The target was an Imm63 family immunity protein from Leptospira wolffii. Its binding site spanned helices, strands and loops, with exposed aromatic side chains lying among charged residues.

Target sequence: MKQEGAKRITIKTIEALVHKMGKTINAKTIDLPKFRYSGDFAFPYVEVNDKGLHYMIAERGEEIRRDTTNNLDDLLYIIFKDVAFNIAARYELANRIPDSDPRRQTFAMRKEILEKLNFNWGKKIQIELNKILSEYPFDDFAQKRGGLCNEYRKNGLSNAETWAKACEKYPLPKPSI

Starting sequence of the 76-residue minibinder: MKIIEIELEIQTPKGFFTETIKVKRDNKNFVTVEDEDGKKIKISAQKLKLIFKQLFESFPFFRPNISLEDYEEIFD

Co-folded model of the target and the binder:
């Protein structure tokens, strides 16, 4: 039985919408997924079938990732999370701040981009990023700690002594709990 | 044919690890990655990018020392 009154979500409609939304955030074509068919080589693609809306990554016929939903807003969020990551990564590489965790720039920009596309997406991504930060807090000492580790190892300290002394001077961030 | 050296740095509560890899773009789909021992693997550029993304989000100390130009050579 056809579902009367159901949204007619076609791959053609999704493709047009993704390109339009990508333009508003200045996404490069390489940062957007393919549509209809796998291009292989782990390039993300979007597929629509009787099982729903899918965001896919495959290589050599092997499925690496599949996200499935019946909701267009959910699919677009999944797509644009990756697009926002790609844009933010390029920005951070072009604007690196010494002695700063690069995720400070990339997490902020990912939220900003998604918020521009859909206000509620800014809230959704921030919740997800906060989960990452609860386990992996920002760490602005990492470069200095690493440099000190190299110095101590050159001076003949054991790996354990090197790490202990480097962390003493440049402490690891405390986990949230 | 450009060979891009990338220093990979990972810090955990247990220690500090570095490794240098050499990456060469073979064509639009593939890169060759060579480790410090000279072992080479061929991997899709997009799969390597996915690995870097996962490392970057999970290890706040993961910071490849590459320029934007080199990043685009490898992944675009």
């Amino acid at each position: 039985m056809k579902q009367e009154g159901a949204k007619r979500i076609t791959i053609k409609t999704i493709e047009a919408l993704v390109h339009k939304m990508g333009k508003t955030i200045n996404a490069k074509t390489i940062d957007l997924p393919k549509f209809r068919y796998s291009g292989d080589f782990a390039f993300p693609y979007v597929e629509v079938n009787d099982k729903g809306l899918h965001y896919m990554i495959a290589e050599r016929g092997e499925e690496i990732r599949r996200d499935t939903t019946n909701n267009l807003d959910d699919l677009l969020y999944i797509i644009f999370k990756d697009v926002a990551f790609n844009i933010a990564a390029r920005y951070e590489l072009a604007n690196r701040i010494p002695d700063s965790d690069p995720r400070r720039q990339t997490f902020a920009m990912r939220k900003e981009i998604l918020e521009k596309l859909n206000f509620n997406w800014g809230k959704k991504i921030q919740i997800e990023l906060n989960k990452i930060l609860s386990e992996y807090p920002f760490d602005d000492f990492a470069q200095k700690r690493g440099g000190l580790c190299n110095e101590y190892r050159k001076n003949g300290l054991s790996n354990a002594e090197t790490w202990a002394k480097a962390c003493e001077k440049y402490p690891l961030p405390k986990p949230s709990i | 044919m450009k060979i891009i050296e990338i220093e990979l740095e990972i810090q955990t509560p247990k220690g500090f690890f570095t490794e240098t890899i050499k990456v060469k773009r073979d064509n639009k789909n593939f890169v060759t990655v060579e480790d410090e021992d000279g072992k080479k693997i061929k991997i899709s550029a997009q799969k390597l990018k996915l690995i870097f993304k996962q490392l970057f989000e999970s290890f706040p100390f993961f910071r490849p020392n590459i320029s934007l130009e080199d990043y685009e050579e490898i992944f675009d």

All structures and effects on binding came from computation rather than experiment. Each candidate was built on and compared with the best design so far, termed the parent sequence.

The first candidate, K49I, replaced a lysine in binder helix 1 that hydrogen-bonded to target N86 but lay near the like-charged R90. The mutation was predicted to compromise affinity. Isoleucine only grazed N86, suggesting that the hydrogen bond was worth more than any relief from repulsion.

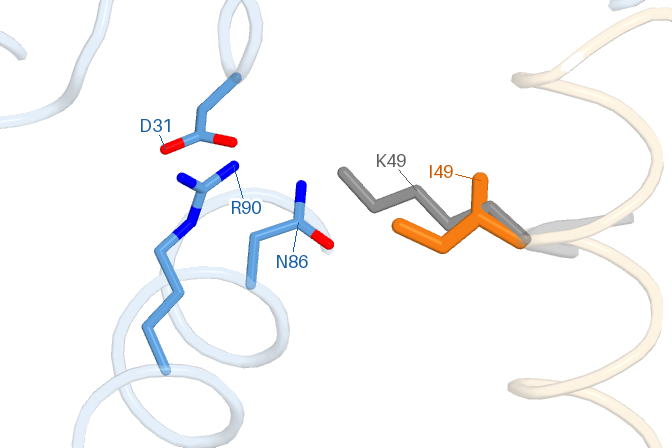
K49I beside target D31, N86 and R90, with the old side chain gray, the new one orange and target residues blue. Dashes in these pictures mark polar contacts in a single prediction; the text goes by what most predictions agree on, which may be fewer bonds.

K42N altered a lysine in binder strand 4 that had no consistent target contact. Modelled binding resembled that of the parent sequence. Asparagine likewise found no partner, although elsewhere binder K47 lost its salt bridge to target E59 and binder F56 lost contact with target R103.

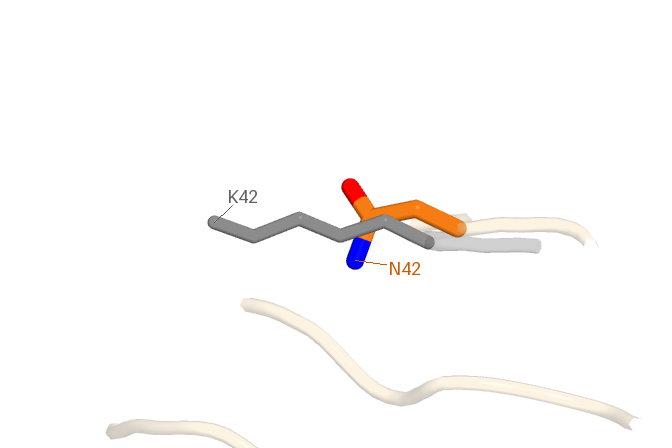
K42N, with no target residue near enough to draw.

Helix 1 was next changed by F56M, removing a ring that rested against target F85, P102, R103 and T106. No net effect on binding was predicted. Methionine retained only F85, and binder F61 parted from target A142, so the ring's wider contacts appeared dispensable in this setting.

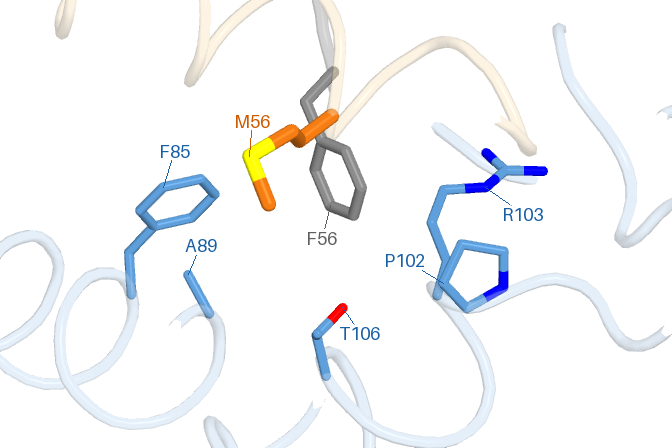
F56M among target F85, A89, P102, R103 and T106.

F30Y added a hydroxyl to a ring in binder strand 3 that lay against target F41. Computed binding was about the same. Tyrosine preserved the contact, which presumably depended on the ring common to both residues.

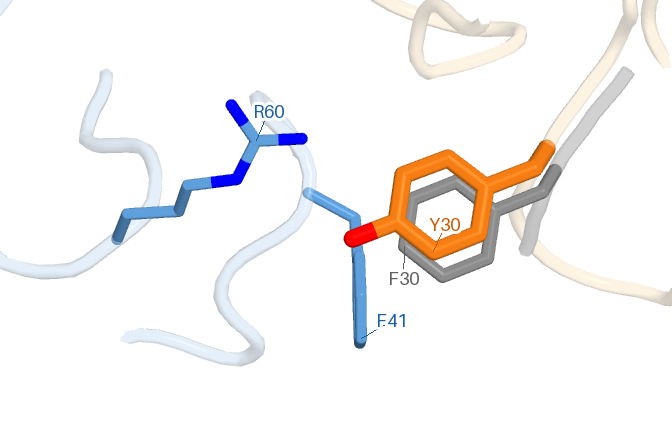
F30Y beside target F41 and R60.

R63K affected an arginine in binder strand 5 that formed a salt bridge with target E92, hydrogen-bonded to Q143, and touched P102 and the like-charged R96. Incorporating it was not expected to alter affinity. Lysine lost both polar interactions but stayed against R96 and P102, suggesting that packing mattered more here.

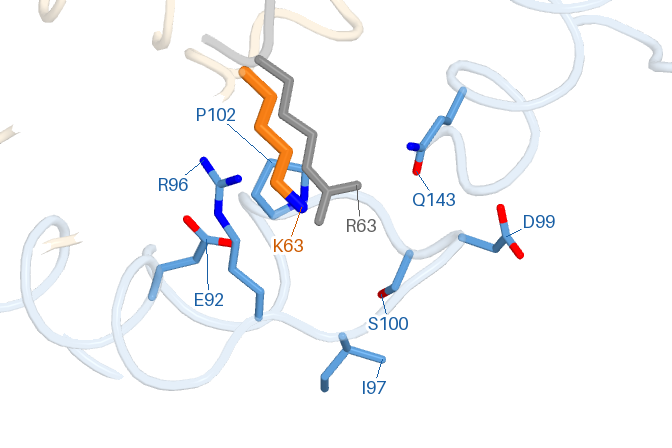
R63K with target residues including E92, R96, P102 and Q143.

In Q11K/N65Q, the original glutamine of binder strand 1 contacted target A142 and W163 and hydrogen-bonded to R145 and the A142 backbone, while the strand 5 asparagine merely brushed target R96. The pair lowered predicted affinity. K11 kept only W163, Q65 gained a hydrogen bond to target Q143, and the backbone of binder P13 lost its bond to W163. Lysine may have been ill suited to the vicinity of R145, but neither change was tested alone.

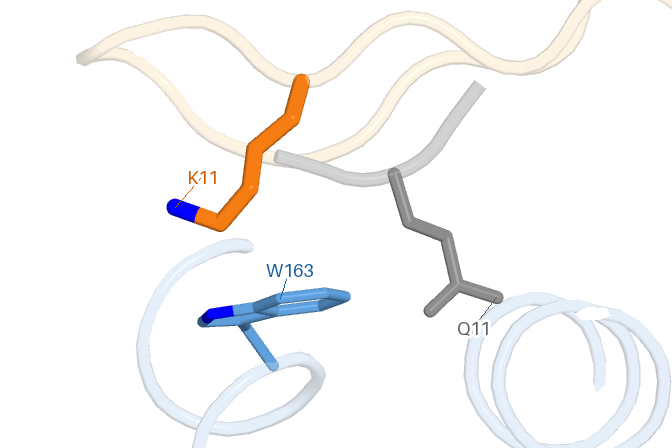
Q11K near target W163, with the old binder superimposed on the new pose.

F16Y modified a ring in binder strand 2 that lay over target G146, C149 and W163. The variant roughly matched the parent sequence in predicted binding. Tyrosine contacted target C149, R153 and W163 and hydrogen-bonded to N150, a bond that perhaps only repaid the cost of taking the hydroxyl out of water.

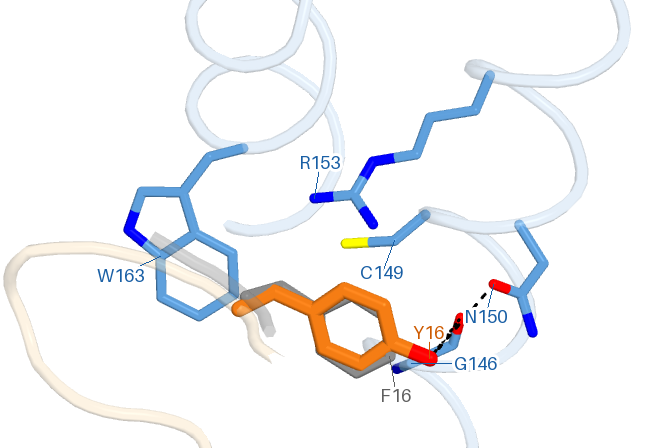
F16Y among target G146, C149, N150, R153 and W163.

L50I/Y71E changed a helix 1 leucine at the fringe of target I57 and I64, and a helix 2 tyrosine seated on target R90 and L93. The computed result was impaired binding. I50 settled against I57, but E71 kept only L93 and made no salt bridge with R90. Binder K47 and K49 lost their bonds to target E59 and N86, and binder P60 shifted from target Y136 to D139. Removal of the broad tyrosine ring was a plausible cause, though it could not be separated from L50I.

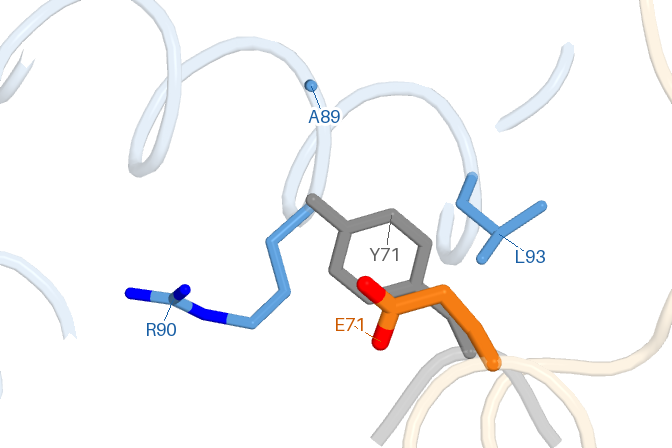
Y71E beside target A89, R90 and L93.

K47R replaced the helix 1 lysine that formed a salt bridge with target E59. Predicted binding was stronger, and this candidate became the parent sequence. Arginine kept the bridge and also reached target I64. Its longer side chain and flat guanidinium group probably added packing while preserving the charge pair. The gain came although binder K49 lost its bond to target N86 and binder F56 drew away from target P102 and T106.

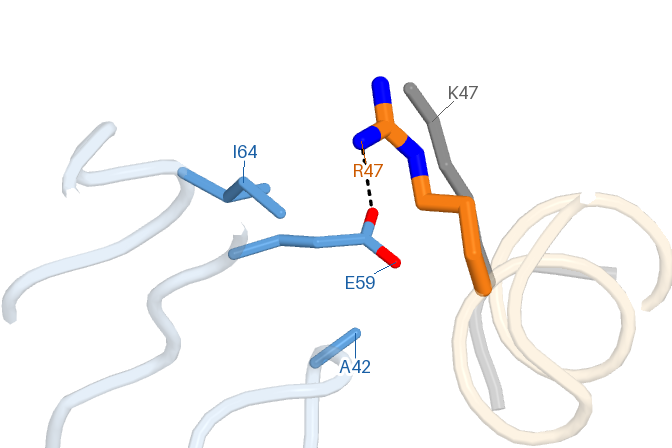
K47R beside target A42, E59 and I64.

F30Y/F59I revisited the binder ring touching target F41 and replaced a loop phenylalanine with no lasting target contact. Incorporating both boosted modelled affinity, and they were carried forward with K47R. Y30 remained on F41, and I59 only skimmed target Y136. Elsewhere, binder E9 gained packing and a hydrogen bond with target Q143, binder F16 reached target A142, and binder Q11 let go of A142 and R145. The local contacts did not explain the gain, which may have reflected a resettling of the interface. F30Y had been neutral in the earlier parent, but F59I was never tested alone, so the credit belonged to the pair.

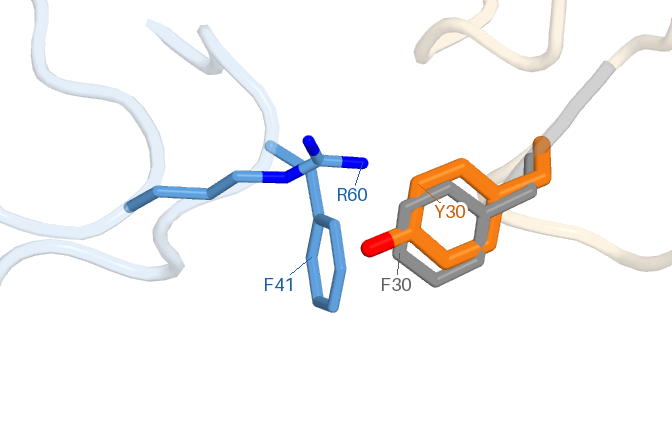
F30Y in the paired candidate, near target F41 and R60.

F16H/E57I replaced the strand 2 ring, now against target A142, Q143 and G146, and a helix 1 glutamate that formed a salt bridge with target R110 and touched I132. These mutations were predicted to compromise affinity. H16 contacted target G146, C149 and W163 and hydrogen-bonded to R153, whereas I57 scarcely reached target I132 and Y136. Binder Q11 recovered its earlier contacts as binder E9 lost its own. The missing salt bridge may have outweighed the new bonds, although either change could have been responsible.

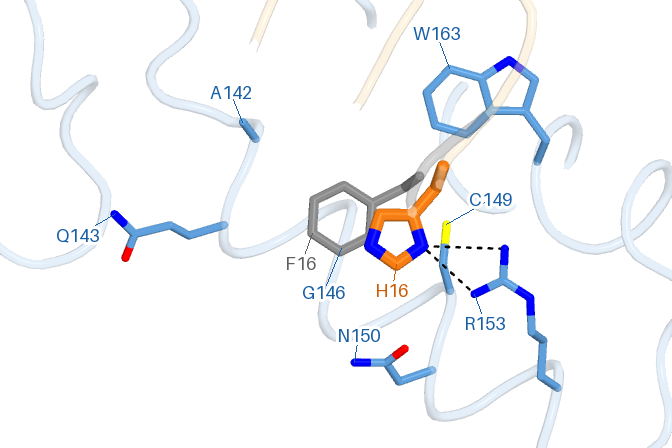
F16H with target residues including G146, C149, R153 and W163.

Q11E placed a charge on a binder residue that by then touched only target W163. Computed binding was comparable to that of the parent sequence. Glutamate kept that contact and formed a salt bridge with target R145, but also approached target D139, so attraction and repulsion may have cancelled.

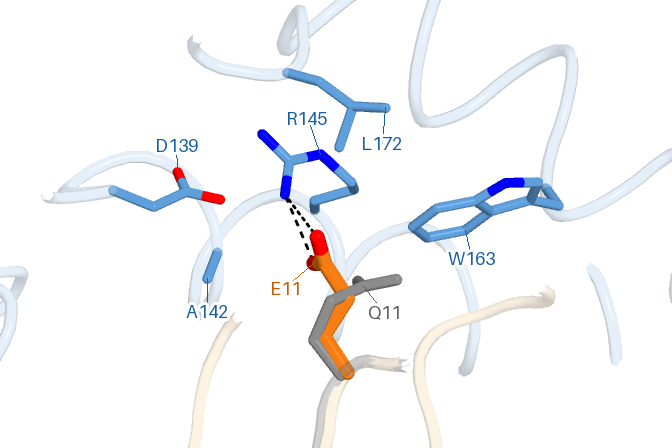
Q11E among target D139, A142, R145, W163 and L172.

F16L/F56M removed two binder rings, the first contacting target A142, Q143 and G146 and the second target F85 and P102. Impaired binding followed in the model. L16 moved to target C149 and W163, and M56 kept only F85. Binder Q11 again regained contacts as E9 lost them, and binder E57 left target I132. Because F56M had been tolerated in the starting design, leucine was the likelier cause, although the two losses might have compounded.

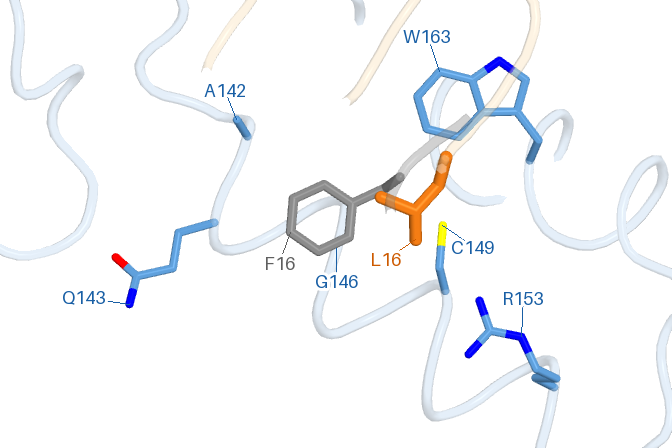
F16L with target residues including A142, Q143, C149 and W163.

Q46E/E72D altered a helix 1 glutamine lying against target A42 and F43, and a helix 2 glutamate that paired with target K28 and leaned on R90. Predicted binding was essentially unchanged. The similarly shaped E46 kept its contacts, while the shorter D72 hardly reached either partner. Binder K49 also lost its bond to target N86, and binder D76 lost target I30 and R90. The contacts did not explain why these losses were tolerated.

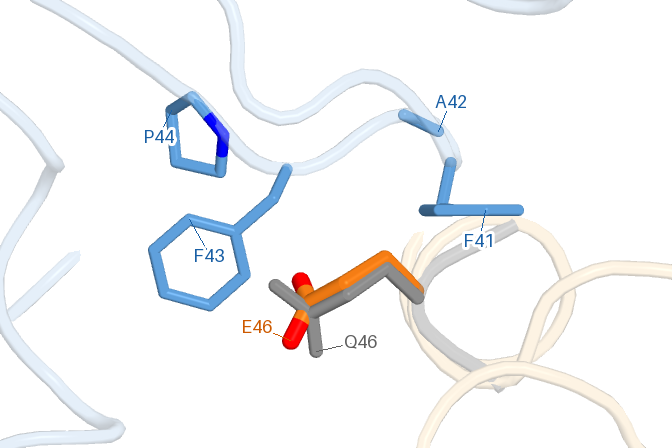
Q46E beside target F41, A42, F43 and P44.

F16Y/D76E changed the binder ring on target A142, Q143 and G146, together with the terminal aspartate, which formed salt bridges with target K28 and R90 and touched I30. Incorporating them left computed affinity about level. Y16 retained only G146, while E76 kept the aspartate's partners but neared the like-charged target D31. Conserving the ring and the charge apparently sufficed.

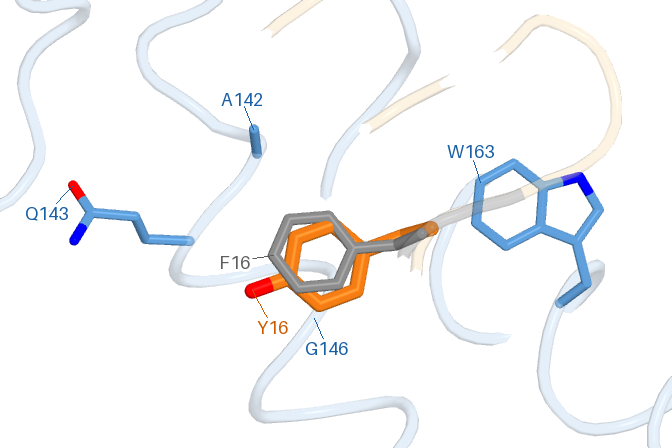
F16Y beside target A142, Q143, G146 and W163.

L68Y enlarged a helix 2 leucine nestled against target R90, L93 and A94. The mutation was predicted to spare affinity without improving it. Tyrosine kept R90 and A94 but lost L93, and binder Q11 regained its hydrogen bond to target R145. This surface seemed able to accept either an aliphatic or an aromatic partner.

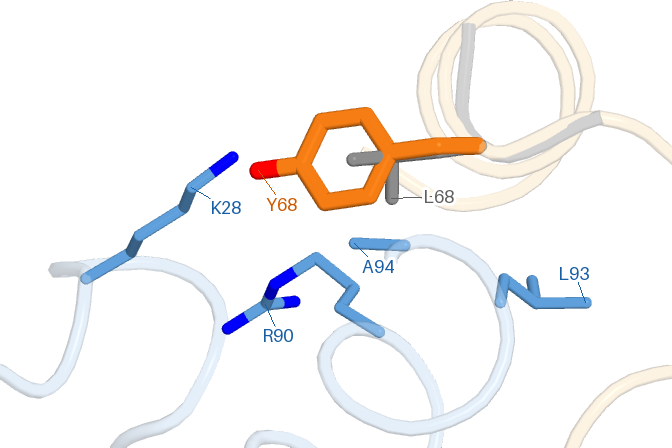
L68Y among target K28, R90, L93 and A94.

The best design overall was F30Y/K47R/F59I. Its predicted binding was far better than that of the starting design, and its interface was modelled with confidence.

Final sequence: MKIIEIELEIQTPKGFFTETIKVKRDNKNYVTVEDEDGKKIKISAQRLKLIFKQLFESIPFFRPNISLEDYEEIFD

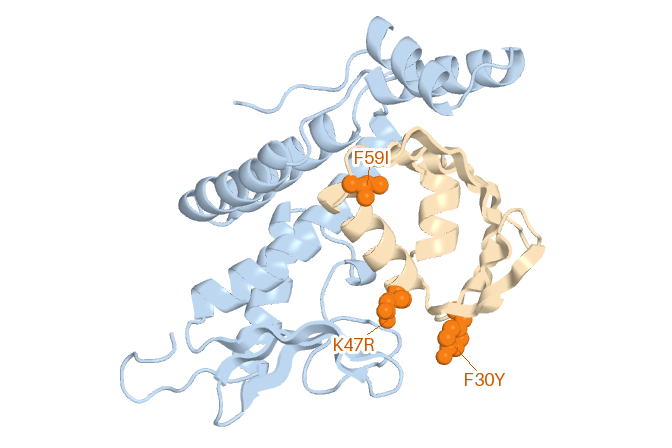
The final complex, with the target pale blue, the binder pale orange and the changed side chains as orange spheres.

Taken together, the predictions favored a binder whose first helix combined charge pairing with packing. Arginine was preferred to lysine at position 47, where it engaged both target E59 and I64. Binder K53 similarly met target D82 and F85, binder E57 met target R110 and I132, and position 49 favored a hydrogen-bonding partner for target N86. Around this helix, binder rings covered the target surface: F16 on A142, Q143 and G146, Y30 on F41, F56 on F85 and P102, F61 around P102 and A142, and Y71 on R90 and L93. Isoleucine at binder position 59 was favored in combination with Y30, and acids at 72 and 76 complemented target K28 and R90.

The predictions argued against isoleucine at binder position 49. Less certainly, because the changes came in pairs, they also disfavored lysine at 11, histidine or leucine at 16, loss of the acid at 57 and loss of the ring at 71. Conservative changes at 30, 46, 63, 72 and 76 were tolerated, while an added hydrogen bond at 16 or salt bridge at 11 was not in itself enough to raise predicted affinity.